User: The target is a thioredoxin domain-containing protein, or one domain of it: MKNLSIALLLVLFAFTAKSQSADERGYIVKVGDQAPDNFELVLANGQKTSLKQLRGKVVILQFTASWCSVCRTEMPHLESDVWKAYQNKNVVLIGVDRDEPLAKVQKFHEDMKITYPLALDPGADIFGLFADKKSGVTRNVVIDQNGKIAYLTRLYDTNEFNQMLKAIDGLVKNPVAASE

The starting design is a nanobody: EVQLVESGGGLVQAGGSLRLFCAASGFTFGDSAMAWLRQAPGKRREWVAYIILGIIANYADSVRDRFTISRDNAKNTVSLQMNSLKPEDTAIYFCAAIEKPNLGKKFKIEDLDHWGQGTQVTVSS

How does it sit on the target?

Advisor: None of these binders has been made or tested, so all structures and binding effects are predictions. Numbering runs sequentially along each chain, without an antibody scheme.

The binder's CDR2 gathers around target Gln47, a strand residue. Binder Tyr50, Ile52, Ile56 and Asn58 all lie against it, and Ile56 also hydrogen-bonds to it through the backbone and reaches target Thr49. Binder Leu53 meets the target's helical Trp83, and binder Ile55 meets its loop residue Lys57.

Other target loops take the remaining contacts: Asp31 in CDR1 hydrogen-bonds to target Gln87, framework Asn73 bonds to target Asn88, and Leu103 in CDR3 rests on target Pro117.

User: Is binding gained or reduced on changing the binder's leucine 103 to glycine?

Advisor: Reduced, in the prediction. Glycine has no side chain to cover target Pro117, so a useful nonpolar contact is probably lost, though this design's pose is uncertain.

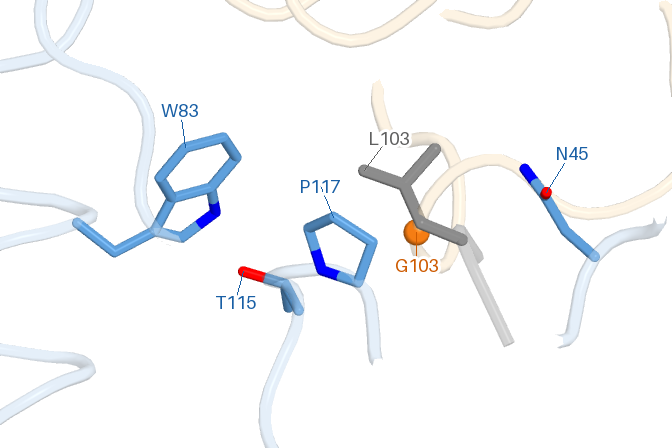
Leucine 103 to glycine is overlaid on the earlier pose near target Trp83 and Pro117, with the old side chain gray, the new residue orange and target residues blue. The close-ups each come from a single predicted structure, whose polar contacts are dashed; a bond that most other predictions lack is treated as absent in the text.

User: Does glycine 30 to glutamine favour or disfavour binding?

Advisor: It disfavours predicted binding. Binder Gly30 only grazes target Asn88, and the glutamine cannot be placed reliably. It may crowd that loop, or CDR1 may need glycine's backbone freedom.

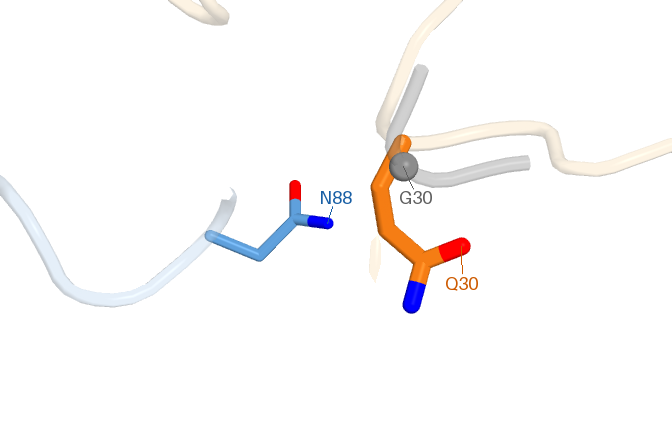
Glycine 30 to glutamine is shown beside target Asn88.

User: Say whether isoleucine 52 to aspartate hurts or helps.

Advisor: It hurts modelled binding. Binder Ile52 lies against target Gln47. The new arrangement is unclear, but a short, charged side chain would plausibly give up that packing and be costly to shield from water.

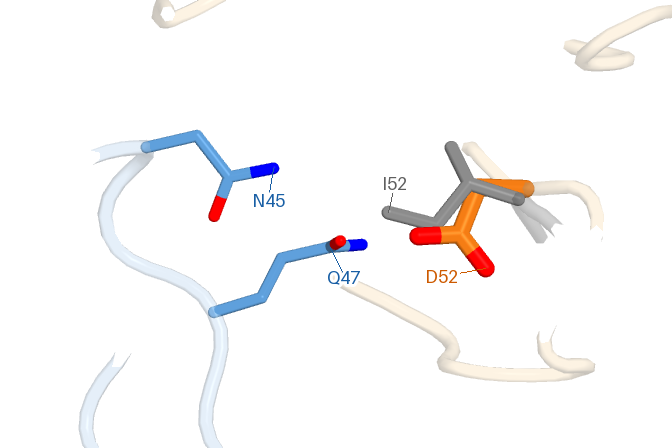
Isoleucine 52 to aspartate is shown with target Asn45 and Gln47.

User: Is glycine 104 to isoleucine a favourable change?

Advisor: No, it is predicted to be unfavourable. Binder Gly104 lightly touches target Ala44 and Asn45 in a loop, and Gln106 and His109 in a helix. A branched side chain may not fit between them, although no dependable pose confirms this.

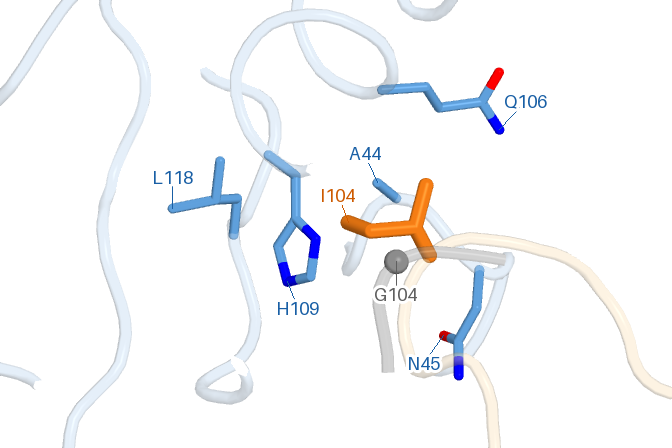
Glycine 104 to isoleucine is shown among target Ala44, Asn45, Gln106 and His109.

User: Is binding preserved, improved or reduced following glycine 104 to tyrosine?

Advisor: Reduced, as computed, and again the geometry is unresolved. With both an aliphatic and an aromatic replacement doing worse, the position seems to need glycine's small size or flexibility.

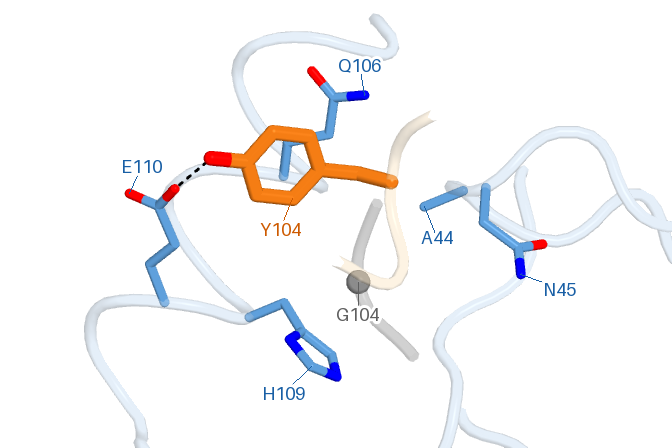
Glycine 104 to tyrosine is shown near target Asn45, Gln106, His109 and Glu110.

User: Assume alanine 57 to threonine and asparagine 58 to serine are introduced together. Is binding predicted to drop?

Advisor: No, it is predicted to stay about level, and the start remains the running best. Binder Ala57 skims target Gln47, while Asn58 presses against it. Both replacements are small and polar, but their contacts are too uncertain to explain the tie.

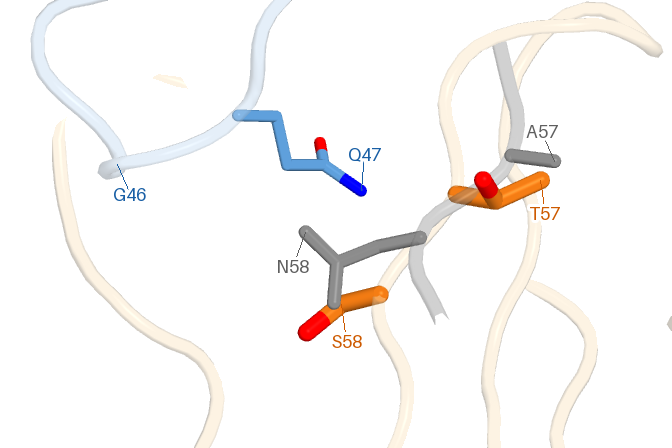
Alanine 57 to threonine and asparagine 58 to serine are shown with target Gly46 and Gln47.

User: Is binding gained or reduced with aspartate 31 to glutamine plus leucine 103 to serine?

Advisor: Predicted binding is reduced. The changes put at risk a hydrogen bond to target Gln87 and nonpolar packing against target Pro117, respectively. The design has no trustworthy pose, and either change could be responsible.

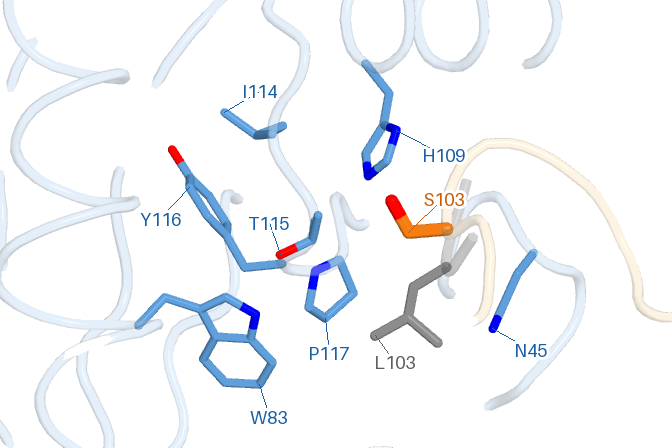
Leucine 103 to serine is overlaid on the earlier pose near target Tyr116 and Pro117.

User: Comment on whether isoleucine 56 to asparagine with asparagine 102 to tyrosine favours or disfavours binding.

Advisor: The pair is expected to disfavour binding. Binder Ile56 covers target Gln47 and Thr49, whereas binder Asn102 hardly reaches target His109. Polar asparagine may cover the strand less well, but the new contacts are unknown and the tyrosine could also matter.

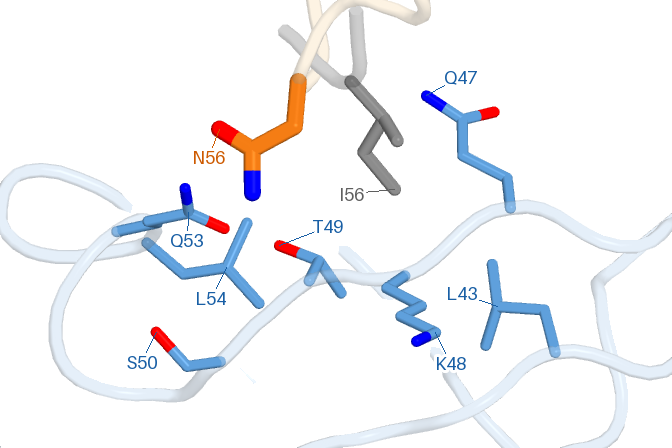
Isoleucine 56 to asparagine is overlaid on the earlier pose beside target Leu43, Gln47 and Thr49.

User: Do isoleucine 52 to leucine and leucine 53 to tyrosine together hurt or help?

Advisor: They hurt, by prediction. The original residues fit against target Gln47 and Trp83, respectively. Different branching or a bulky ring could disturb that fit, though neither is placed with confidence. The start is still the running best.

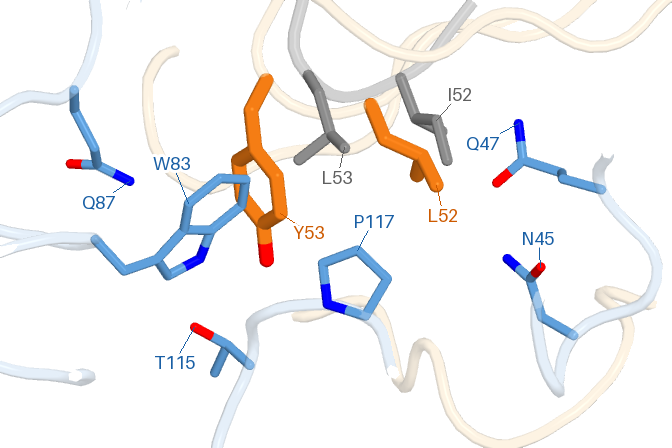
Isoleucine 52 to leucine and leucine 53 to tyrosine are shown with target Gln47, Trp83 and Gln87.

User: Is leucine 53 to proline with asparagine 58 to serine favourable?

Advisor: Yes, it is predicted to be favourable, and this design becomes the running best. Binder Ser58 hydrogen-bonds to target Gln47, where asparagine simply packed. Binder Pro53 only brushes target Trp83 and Gln87, giving up leucine's firmer contact with the tryptophan, but its ring may steady CDR2. Neither change appears alone, so the credit belongs to the pair.

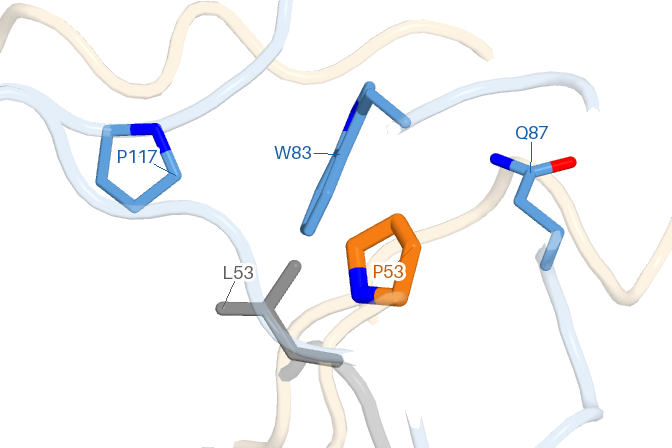
Leucine 53 to proline is shown near target Trp83, Gln87 and Pro117.

User: On that design, is binding preserved, improved or reduced following leucine 103 to tyrosine?

Advisor: Modelled binding is reduced. Binder Leu103 here nestles against target Tyr116 and Pro117, while the tyrosine's placement is unsettled. Since glycine also does worse, this patch seems to suit a medium-sized nonpolar side chain.

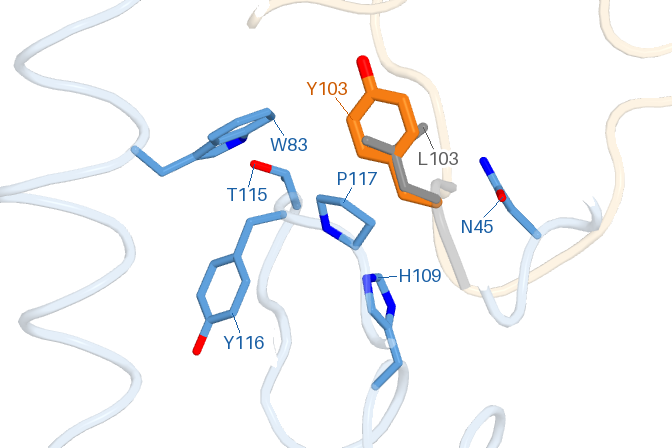
Leucine 103 to tyrosine is shown with target Trp83, Tyr116 and Pro117.

User: Assume glycine 30 to threonine and isoleucine 56 to lysine are introduced. Is binding predicted to drop?

Advisor: Yes, it is predicted to drop sharply. Binder Gly30 sits at the edge of target Gln87 and Asn88, and binder Ile56 lies along target Gln47 and Thr49. Added bulk at the first site or a partly buried charge at the second could be costly, but no reliable structure distinguishes these explanations.

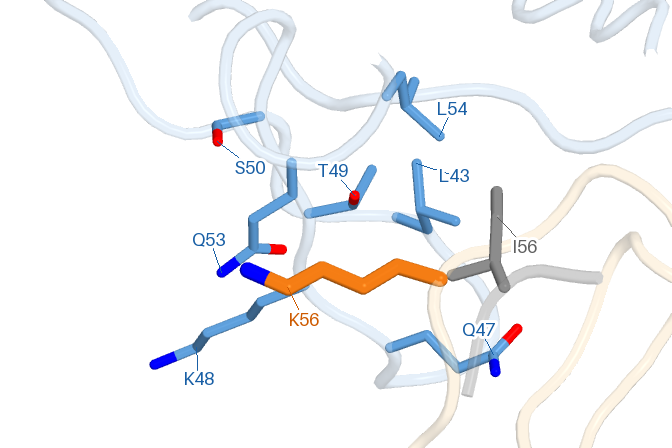
Isoleucine 56 to lysine is overlaid on the earlier pose near target Gln47, Lys48 and Thr49.

User: Is binding gained or reduced with aspartate 31 to phenylalanine and lysine 105 to threonine?

Advisor: Greatly reduced, in the prediction. In the running best, binder Asp31 forms a salt bridge with target Lys84 and a hydrogen bond with target Gln87, and phenylalanine's side chain can make neither. Binder Lys105 only skirts target Ala44, Asn45 and Gln106. Losing the aspartate is a plausible cause, but the changes are not separated and the pose is doubtful.

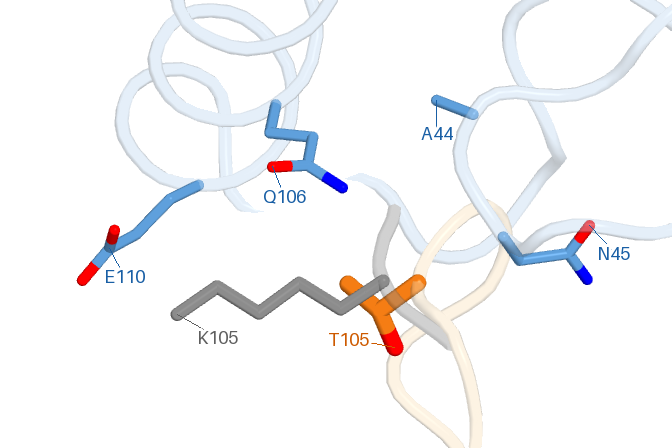
Lysine 105 to threonine is overlaid on the earlier pose beside target Ala44, Asn45 and Gln106.

User: Does serine 58 to arginine favour or disfavour binding?

Advisor: It strongly disfavours computed binding. Binder Ser58 hydrogen-bonds to target Gln47 in a closely packed spot. Long, charged arginine probably loses that bond and crowds its neighbours, though where it ends up is unclear.

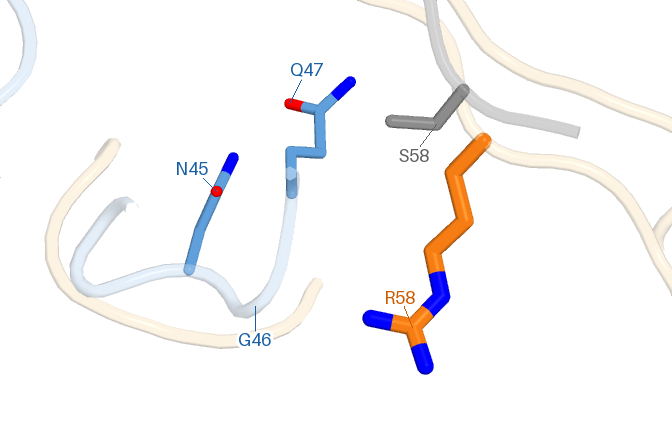
Serine 58 to arginine is shown with target Asn45, Gly46 and Gln47.

User: Say whether lysine 105 to leucine hurts or helps.

Advisor: It helps predicted binding and joins Pro53 and Ser58 in the running best. Lysine makes only glancing contacts, whereas binder Leu105 settles against target Gln106. A nonpolar side chain may lie more comfortably along that glutamine's carbon stem. The gain comes even though binder Ile56 loses its packing against target Gln47 in this design.

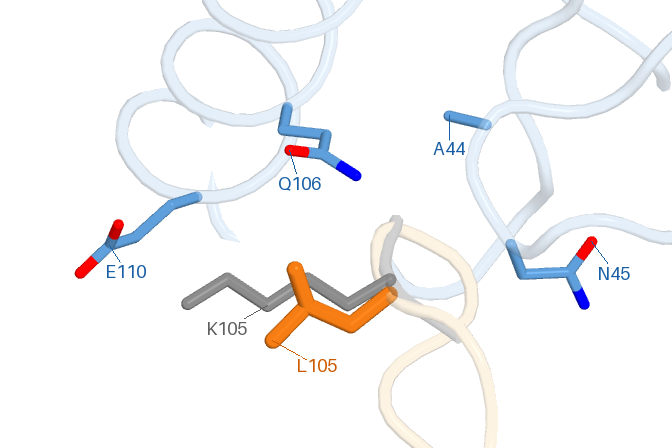
Lysine 105 to leucine is shown near target Ala44, Asn45, Gln106 and Glu110.

User: Is isoleucine 55 to glycine a favourable change?

Advisor: Yes, the predicted gain is large, and the change is carried forward. Binder Ile55 leans on target Lys57, which glycine scarcely touches, so the contacts alone do not explain the result. Glycine may relieve crowding or let CDR2 turn with less strain.

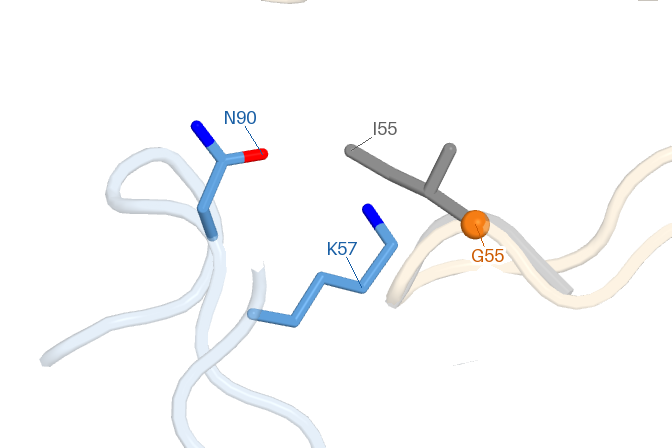
Isoleucine 55 to glycine is shown beside target Lys57 and Asn90.

User: Is binding preserved, improved or reduced following aspartate 31 to histidine?

Advisor: Reduced, as modelled, so aspartate stays. Binder His31 rests against target Gln87 but loses both the hydrogen bond to it and the salt bridge with target Lys84. Packing apparently cannot replace those polar interactions.

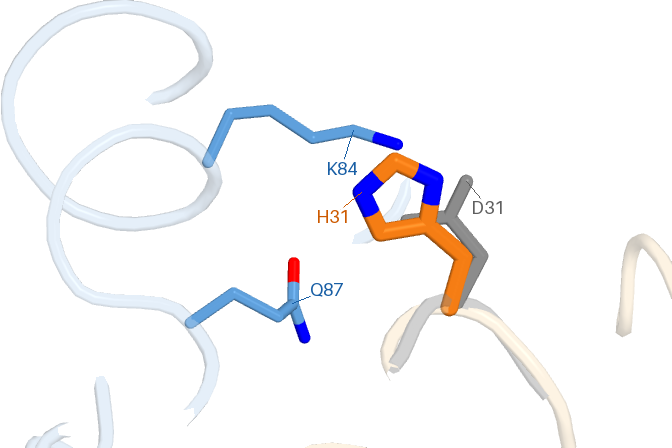
Aspartate 31 to histidine is shown with target Lys84 and Gln87.

User: Which design is best overall?

Advisor: The one combining leucine 53 to proline, isoleucine 55 to glycine, asparagine 58 to serine and lysine 105 to leucine. It is predicted to bind far better than the start, and its interface is modelled with confidence.

Its sequence is: EVQLVESGGGLVQAGGSLRLFCAASGFTFGDSAMAWLRQAPGKRREWVAYIIPGGIASYADSVRDRFTISRDNAKNTVSLQMNSLKPEDTAIYFCAAIEKPNLGLKFKIEDLDHWGQGTQVTVSS

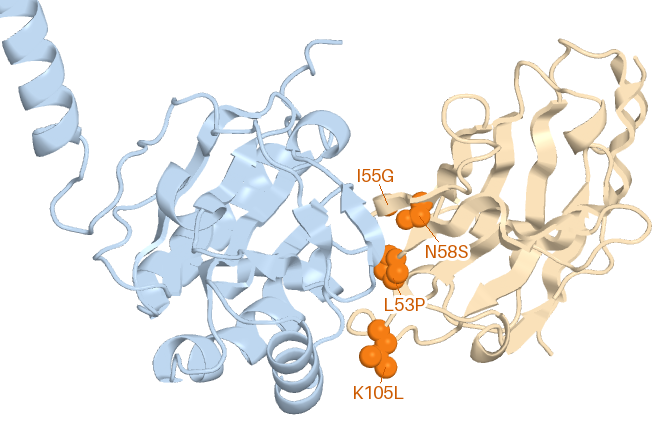
The whole final complex is shown with the target pale blue, the binder pale orange and the side chains that differ from the start as orange spheres.

User: What does this target want from a binder?

Advisor: The predictions favour a close fit around target Gln47. Binder Tyr50 and Ile52 supply packing, and small, polar Ser58 supplies a hydrogen bond. In the best design, binder Ile56 covers target Leu43, Gln47 and Thr49 and keeps its backbone bond to Gln47. Nearby in CDR2, glycine is favoured at 55, as is proline at 53 when paired with Ser58, with the proline now resting on target Trp83.

At the polar patch, they favour an acidic residue at binder position 31 for target Lys84 and Gln87. The backbone of binder Gly30 also bonds to Gln87, and framework Asn73 bonds to target Asn88 and the backbone of Gln87. In CDR3, they favour leucines at 103 and 105 against target Pro117 and Gln106, flanking a glycine whose backbone bonds to Gln106.

On the binder, the predictions argue against bulk at 30 or 104, aspartate at 52, arginine at 58, losing the acid at 31, and a much smaller or larger residue at 103. Polar or charged replacements at 56 also look risky, though that evidence comes only from paired changes.